# Mutations in a nanobody directed at a DUF35 domain-containing protein

The target is a DUF35 domain-containing protein from the TACK group, or possibly one domain of it: MEEYSDEEFIVSECIKCKIINWPALKFCKNCLNPNTLRKGNSIGRIIEFSKNEQGYFGIVEFEGQIRIICNLNQINNPKINQEVILKKIKKNNLNHSFQISS

The starting nanobody, numbered sequentially along its chain, is: DVQLVESGGGSVQAGGSLRLSCAASGRTSGIKPVAWFRQAPGKEREFVVAINWNTGSTSYADSVKGRFTISVDNAKDTVYLQMNSLKPEDTAVYYCAAIAYDSSSRKYEEYWGLGTQVTVSS

A model of the two together, with the target as the first chain:
């Protein structure tokens, strides 16, 4: 039995401006109208990546707008534009860790 | 690092008026829009009105247009909500919310006050 997420991937979307935010915002910072909150699409695309002593990490783009620094340790030989899947978000008091698989 | 404190709530008869205040402190220079939300018992929190701190642009929910007016006093870092022609359905806890860029997290964050009760009796 596996734990799925310490936190769901919830995004906000402004229907008028089409702006999508993570973390979710209850109203649009651009046009001031309320946002719709919904689950974000867990499919992402590697924009860039690097390797340090702890392994691979990089920027993953979700929904064409949301760019998040993610843990890519479970990706064998990551490539730019590679499609990946958000597995889990772990949160502590200050930080979120996005865990990615292929 | 933005703290918001609402005040000015209370009880009034239908048709009456109240003025709510939302005092901001901390890193207020990073605040962009500020909004009022409200939550009646058993209902979800709903949007009332928002204002852009710098430009004064506003957006009102249809249910309060013409009755509620939002304004900002930049010198006091305070947002006001003037509520006129109050109805029993305006009864709720009113919350102030602000969006500000947090350089530590490098994200836009939402900050909320603890709320102030407004009760409108018929």
């Amino acid at each position: 039995m596996e734990e799925y997420s310490d936190e769901e991937f919830i995004v906000s979307e402004c229907i008028k401006c089409k702006i999508i935010n993570w973390p979710a915002l209850k109203f649009c910072k651009n046009c001031l109208n309320p946002n719709t909150l919904r689950k974000g699409n867990s499919i992402g695309r590697i924009i860039e990546f690097s390797k340090n002593e702890q392994g691979y990490f990089g920027i993953v783009e979700f929904e064409g707008q949301i760019r998040i620094i993610c843990n890519l340790n479970q990706i064998n030989n990551p490539k730019i534009n590679q499609e990946v899947i958000l597995k889990k978000i772990k949160k502590n008091n200050l930080n979120h860790s996005f865990q990615i698989s292929s | 690092d933005v703290q918001l404190v609402e005040s000015g709530g209370g009880s009034v008869q239908a048709g009456g008026s109240l003025r709510l205040s939302c005092a901001a402190s901390g890193r207020t220079s990073g605040i962009k829009p500020v909004a009022w939300f409200r939550q009646a018992p058993g209902k979800e929190r709903e949007f009332v009105v928002a204002i852009n701190w710098n430009t004064g642009s506003t957006s009102y929910a249809d249910s309060v247009k013409g009755r509620f007016t939002i304004s900002v006093d930049n010198a006091k870092d305070t947002v006001y909500l003037q509520m006129n022609s109050l109805k029993p359905e305006d009864t709720a806890v009113y919350y102030c919310a602000a969006i500000a860029y947090d350089s530590s997290s490098r994200k836009y964050e939402e900050y909320w006050g603890l709320g102030t009760q407004v009760t409108v009796s018929s």

All structures and binding outcomes here come from computational prediction rather than measurement.

## Tyrosine 108 to methionine

Binder Tyr108, in CDR3, rests against target Lys29. Changing it to methionine is predicted to weaken binding greatly, so the parent sequence stays. The mutant cannot be placed reliably, but a flexible chain may support the lysine less well than a flat ring does.

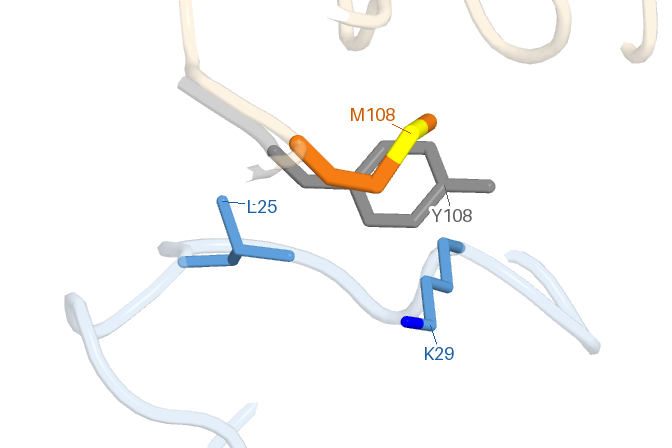
Tyrosine 108 to methionine near target Leu25 and Lys29, with the old side chain gray, the new one orange and target residues blue. In every panel, a dashed line is a polar contact in that particular model; a bond that most other predictions lack is treated as absent in the text.

## Alanine 35 to valine and tyrosine 108 to proline

Binder Ala35, in CDR1, contacts target Phe27, and Tyr108 meets target Lys29. Valine and proline together are predicted to weaken binding severely and are discarded. No dependable pose emerges; crowding of Phe27, loss of the ring or a constrained CDR3 backbone could each contribute.

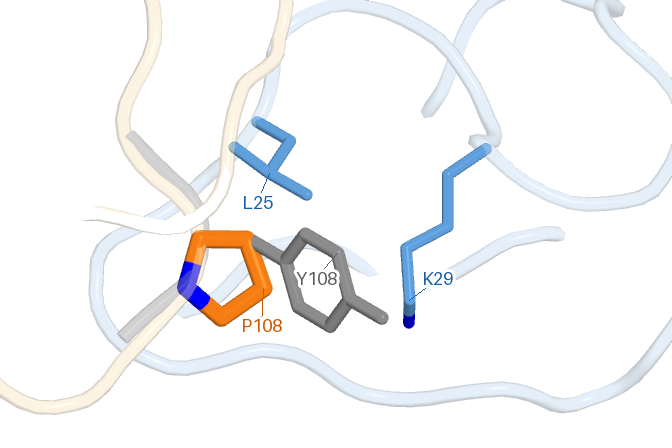
Tyrosine 108 to proline, laid onto the parent pose, near target Leu25 and Lys29.

## Asparagine 52 to arginine and serine 57 to threonine

In CDR2, binder Asn52 lies against target Leu32, which Ser57 only grazes. This mutant is predicted to strengthen binding and becomes the parent sequence. Arg52 keeps the Leu32 contact and hydrogen-bonds to the backbone of target Asn30, while Thr57 remains peripheral. Arginine's reach offers a plausible explanation, although neither mutation is tested alone.

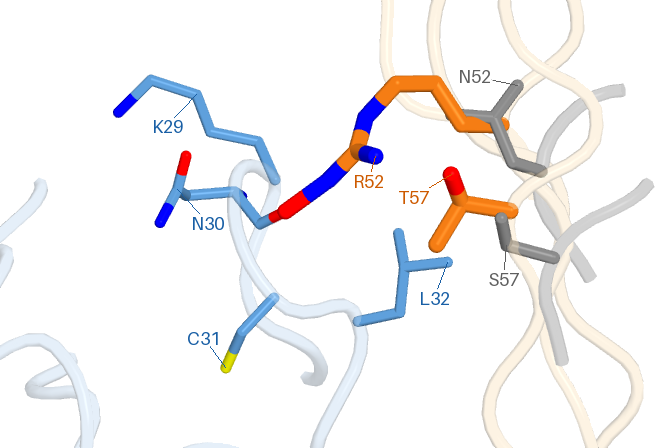
Asparagine 52 to arginine and serine 57 to threonine, near target Asn30 and Leu32.

## Proline 33 to alanine

Binder Pro33, in CDR1, touches target Phe27, Lys29 and Leu32. Alanine is predicted to strengthen binding and is carried forward. It retains only the Phe27 contact, so added packing cannot explain the gain. A smaller, less constrained residue may let the neighbouring loops settle better.

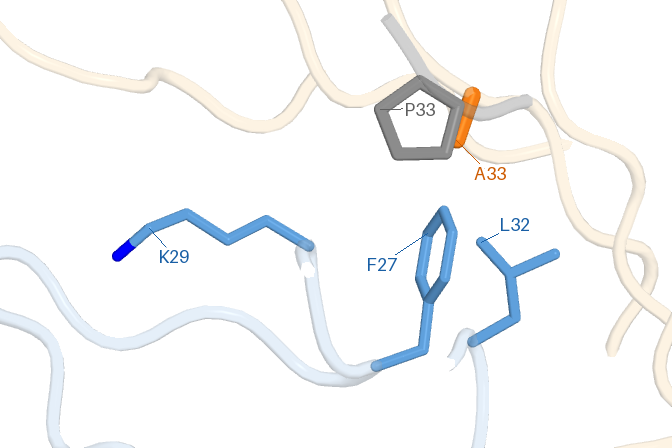
Proline 33 to alanine, near target Phe27, Lys29 and Leu32.

## Glutamate 110 to aspartate

Binder Glu110, in CDR3, contacts target Leu25 and Lys26 and hydrogen-bonds to the Lys26 backbone. Shortening it to aspartate is predicted to weaken binding, so glutamate stays. The hydrogen bond and Leu25 contact survive, but the packing against Lys26 disappears, and binder Phe47 loses target Phe27. Keeping that bond with a shorter chain may shift the whole interface.

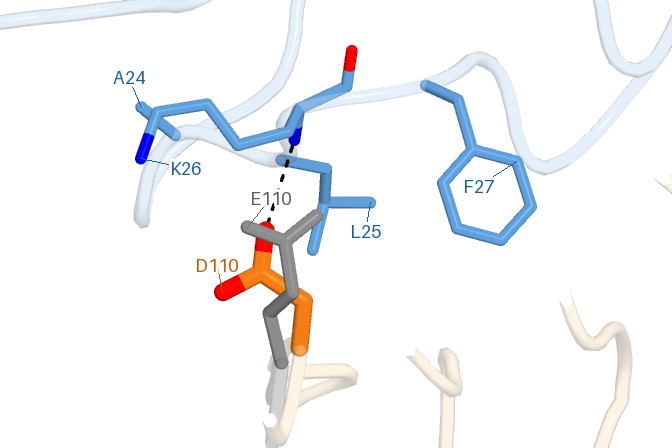
Glutamate 110 to aspartate, near target Leu25, Lys26 and Phe27.

## Isoleucine 99 to methionine and lysine 107 to leucine

Within CDR3, binder Ile99 meets target Leu25, Phe27 and Lys29, while Lys107 meets target Trp22 and Pro23. The pair is predicted to strengthen binding, and both mutations enter the parent sequence. The contact partners are unchanged. Methionine may fit more flexibly, and leucine may better suit the nonpolar rings, but their contributions cannot be separated.

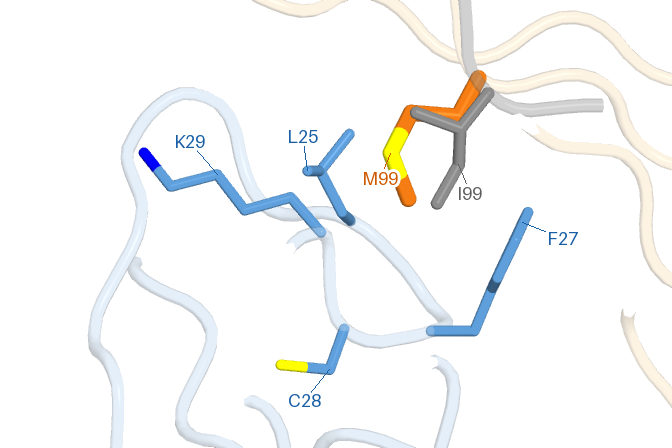
Isoleucine 99 to methionine, near target Leu25, Phe27 and Lys29.

## Alanine 50 to asparagine

Binder Ala50, in CDR2, now touches target Phe27 and Leu32. With asparagine, binding is predicted to weaken sharply, and alanine is retained. The mutant's placement is uncertain, but this hydrophobic site probably has little room for a larger side chain.

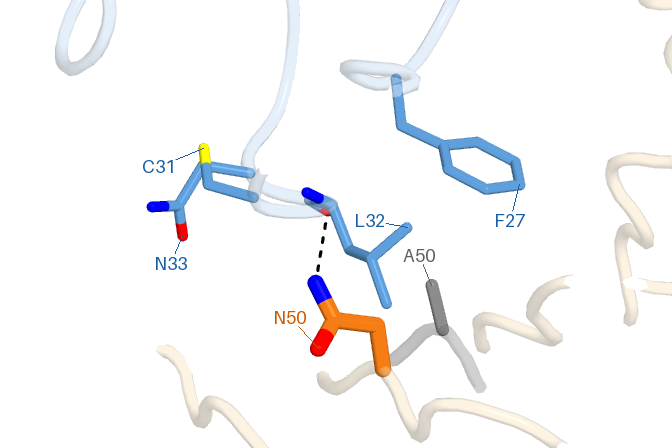
Alanine 50 to asparagine, near target Phe27 and Leu32.

## Threonine 57 to alanine and serine 59 to glutamate

Binder Thr57 brushes target Leu32; Ser59, also in CDR2, contacts Leu32 and hydrogen-bonds to target Asn33. Predicted binding is essentially unchanged in this mutant, which is not adopted. Ala57 stays peripheral, and Glu59 lies against both target residues without the hydrogen bond. That bond therefore seems replaceable, perhaps by the added packing.

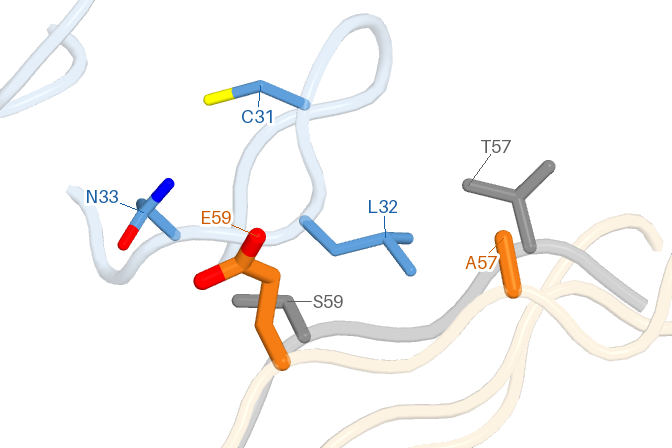
Threonine 57 to alanine and serine 59 to glutamate, near target Leu32 and Asn33.

## Leucine 107 to tryptophan and tyrosine 108 to arginine

Binder Leu107 sits against target Trp22 and Pro23, and Tyr108 now against target Leu25 and Lys29. The double mutation is predicted to weaken binding markedly and is dropped. All these contacts persist, and Trp107 also reaches target His96, so the contacts do not explain the loss. Tryptophan's bulk or repulsion between Arg108 and Lys29 might.

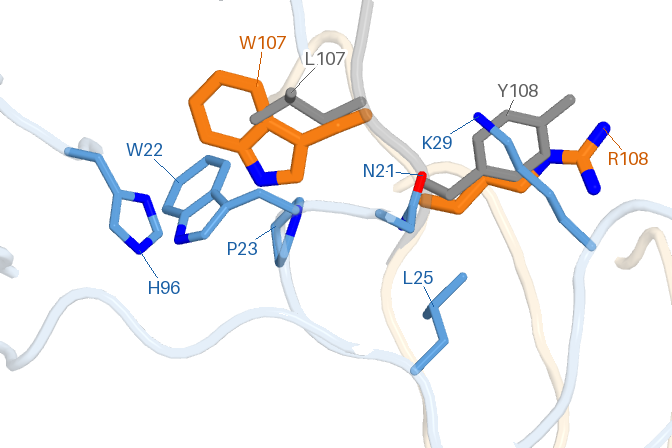
Leucine 107 to tryptophan and tyrosine 108 to arginine, near target Trp22, Pro23, Leu25, Lys29 and His96.

## Glutamate 110 to tyrosine

Binder Glu110 lies along target Leu25 and Lys26, bonded to the latter's backbone. Tyrosine is predicted to weaken binding drastically, leaving the parent sequence in place. No convincing complex forms in the model. A bulky, neutral ring probably cannot reproduce the carboxylate's bonding geometry.

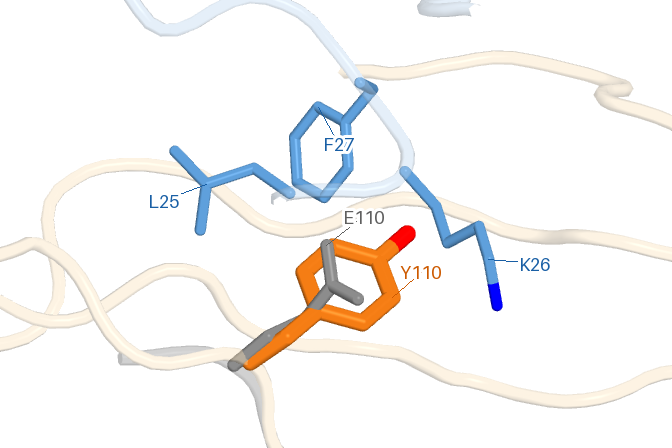
Glutamate 110 to tyrosine, laid onto the parent pose, near target Leu25 and Lys26.

## Alanine 50 to methionine and alanine 97 to valine

Binder Ala50 contacts target Phe27 and Leu32, whereas Ala97, in CDR3, scarcely reaches Phe27. Enlarging both is predicted to weaken binding greatly, and neither change is kept. The pose is unreliable. Crowding at position 50 would agree with the asparagine mutant, though valine may also contribute.

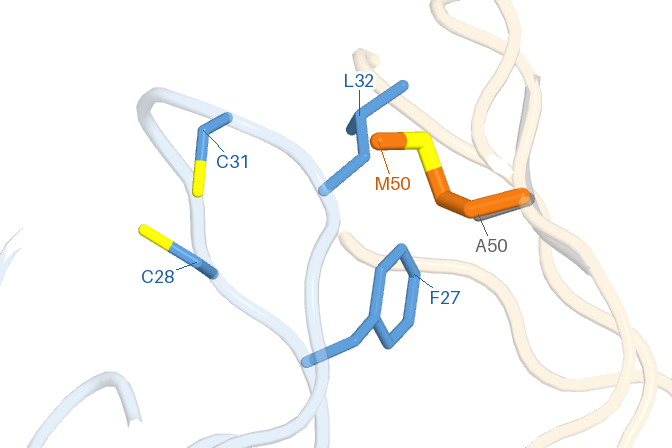
Alanine 50 to methionine, laid onto the parent pose, near target Phe27 and Leu32.

## Serine 59 to isoleucine and glutamate 110 to leucine

Binder Ser59 hydrogen-bonds to target Asn33, and Glu110 to the backbone of target Lys26. These mutations are predicted to weaken binding severely and are set aside. The mutant has no well-defined position on the target. Neither new side chain can hydrogen-bond, which earlier mutants suggest matters more at position 110.

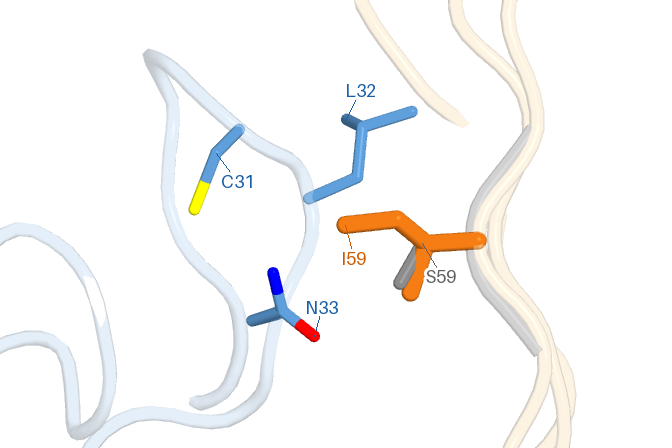
Serine 59 to isoleucine, laid onto the parent pose, near target Leu32 and Asn33.

## Methionine 99 to aspartate and leucine 107 to threonine

Binder Met99 contacts target Leu25, Phe27 and Lys29, and Leu107 covers target Trp22 and Pro23. Binding is predicted to weaken substantially, so the parent sequence stands. Although the new contacts cannot be assigned, both replacements are shorter and more polar, and probably cover these largely hydrophobic surfaces poorly.

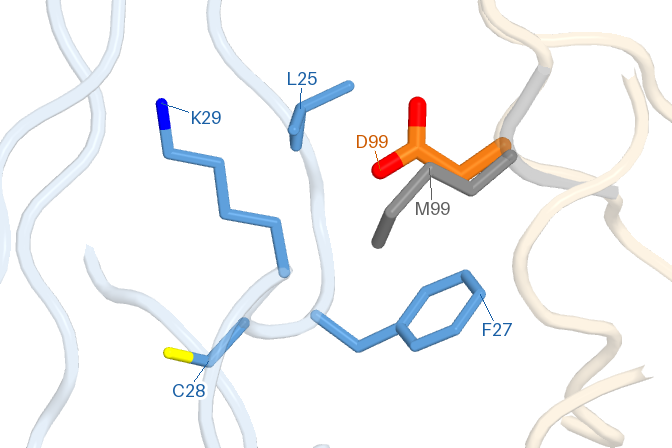
Methionine 99 to aspartate, laid onto the parent pose, near target Leu25, Phe27 and Lys29.

## Alanine 33 to isoleucine and serine 59 to asparagine

Binder Ala33 touches target Phe27, while Ser59 engages target Leu32 and Asn33. This combination is predicted to weaken binding sharply and is not retained. Ile33 regains proline's contacts with target Lys29 and Leu32, and Asn59 hydrogen-bonds to the Leu32 backbone instead of Asn33. Binder Phe47 and Ala50 both lose Phe27, suggesting that the larger side chains displace the target loop.

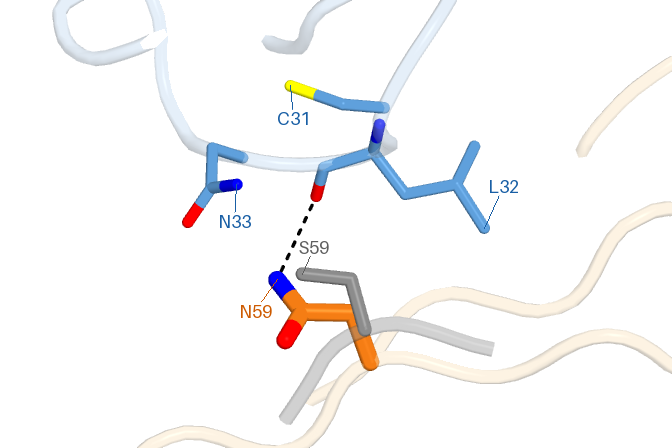
Serine 59 to asparagine, near target Leu32 and Asn33.

## Arginine 52 to isoleucine and tyrosine 108 to tryptophan

Binder Arg52 now hydrogen-bonds to the backbone of target Lys29 and Asn30 and touches Leu32; Tyr108 meets target Leu25 and Lys29. Replacing both is predicted to weaken binding greatly, so both stay. The modelled pose is doubtful. Isoleucine cannot supply arginine's hydrogen bonds, and tryptophan may not fit tyrosine's space.

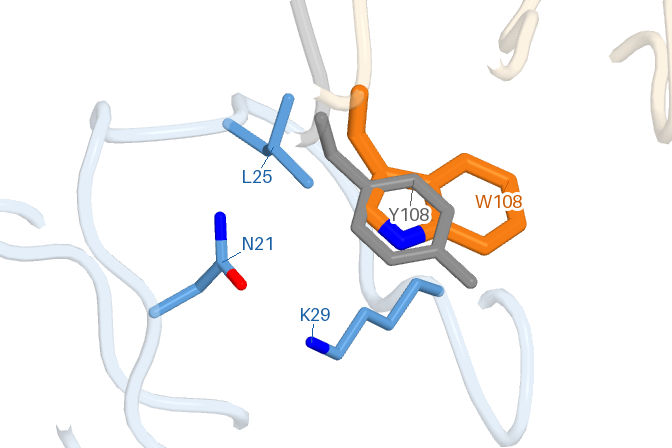
Tyrosine 108 to tryptophan, near target Leu25 and Lys29.

## Alanine 97 to glutamine

Binder Ala97 makes only glancing contact with target Phe27. Glutamine is predicted to leave binding about the same, and the parent sequence is kept. Gln97 rests against Phe27, binder Ser59 gains a hydrogen bond to the target Leu32 backbone, and binder Glu110 forms a salt bridge with target Lys26. There seems to be room here, but the extra contacts bring no clear benefit.

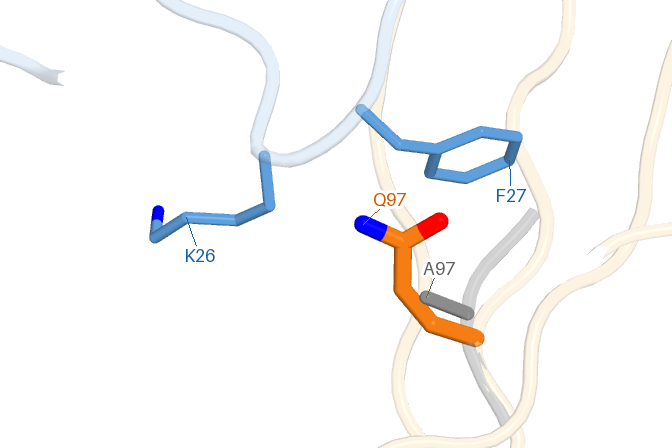
Alanine 97 to glutamine, near target Lys26 and Phe27.

## Serine 59 to tryptophan and leucine 107 to phenylalanine

Binder Ser59 adjoins target Leu32 and Asn33, and Leu107 adjoins target Trp22 and Pro23. Introducing both aromatics is predicted to weaken binding severely, and the mutant is discarded. It finds no trustworthy pose; either rigid ring may be too bulky for its site.

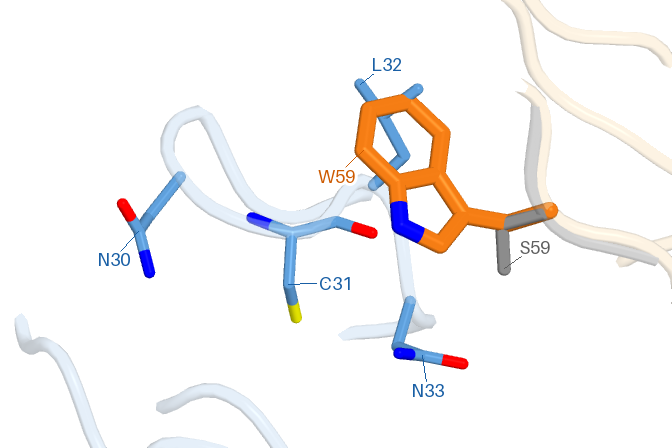
Serine 59 to tryptophan, laid onto the parent pose, near target Leu32 and Asn33.

## Glutamate 110 to isoleucine

Binder Glu110 contacts target Leu25 and Lys26 and bonds to the Lys26 backbone. Isoleucine is predicted to weaken binding drastically and is not adopted. Its placement is unresolved, but the result fits the other substitutions here: the site appears to need both a carboxylate and glutamate's length.

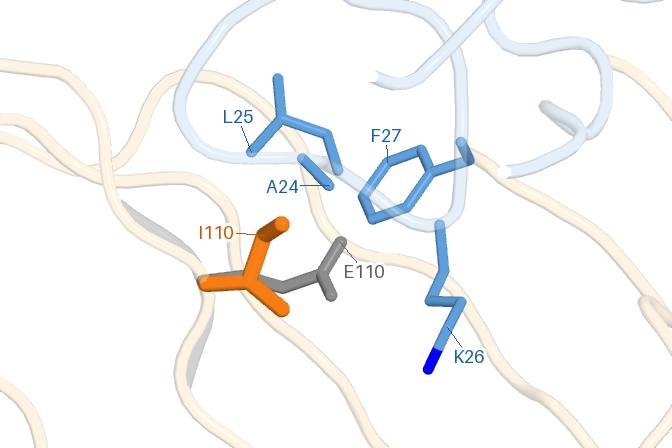
Glutamate 110 to isoleucine, laid onto the parent pose, near target Leu25 and Lys26.

## What the target wants from a binder

The best design combines proline 33 to alanine, asparagine 52 to arginine, serine 57 to threonine, isoleucine 99 to methionine and lysine 107 to leucine. It is predicted to bind far more strongly than the starting nanobody, with moderate confidence in the modelled interface.

Its sequence is: DVQLVESGGGSVQAGGSLRLSCAASGRTSGIKAVAWFRQAPGKEREFVVAIRWNTGTTSYADSVKGRFTISVDNAKDTVYLQMNSLKPEDTAVYYCAAMAYDSSSRLYEEYWGLGTQVTVSS

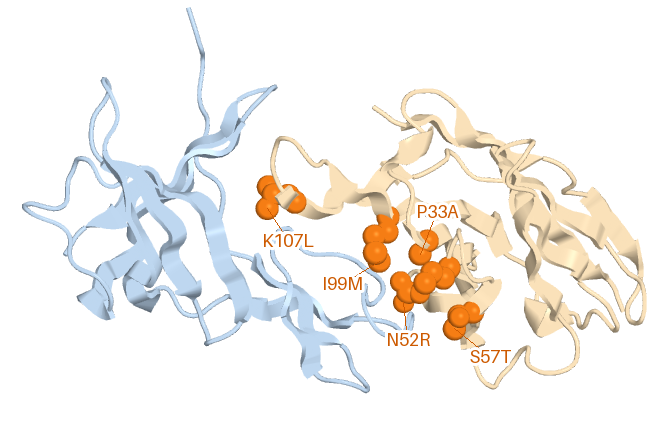
The final complex, with the target pale blue, the binder pale orange and side chains that differ from the start as orange spheres.

The predictions favor a close, largely hydrophobic fit around the target loop from Trp22 to Pro34. Target Phe27 is central, surrounded by binder Ala33, Ala35, Ala50, Met99 and the framework residues Phe37 and Phe47. Binder Phe37 and Trp112 also meet target Lys26, although these framework positions are untested. Small side chains are favored at binder positions 33 and 50, and possibly 35.

In CDR3, the predictions favor medium-sized nonpolar residues at 99 and 107, which improve as a pair, and tyrosine at 108 against target Leu25 and Lys29. Polar anchoring comes from binder Glu110, bonded to the target Lys26 backbone, and Arg52, bonded to the backbone of target Lys29 and Asn30. Binder position 57 appears peripheral, 97 tolerates glutamine, and 59 accepts serine or, alongside Ala57, glutamate.

The predictions argue against enlarging position 50 or replacing Tyr108 or Glu110. On the weaker evidence of double mutants, they also disfavor added bulk at 33, large hydrophobic residues at 59, aromatics at 107 and short polar residues at 99 and 107. Additional contacts alone do not reliably strengthen predicted binding.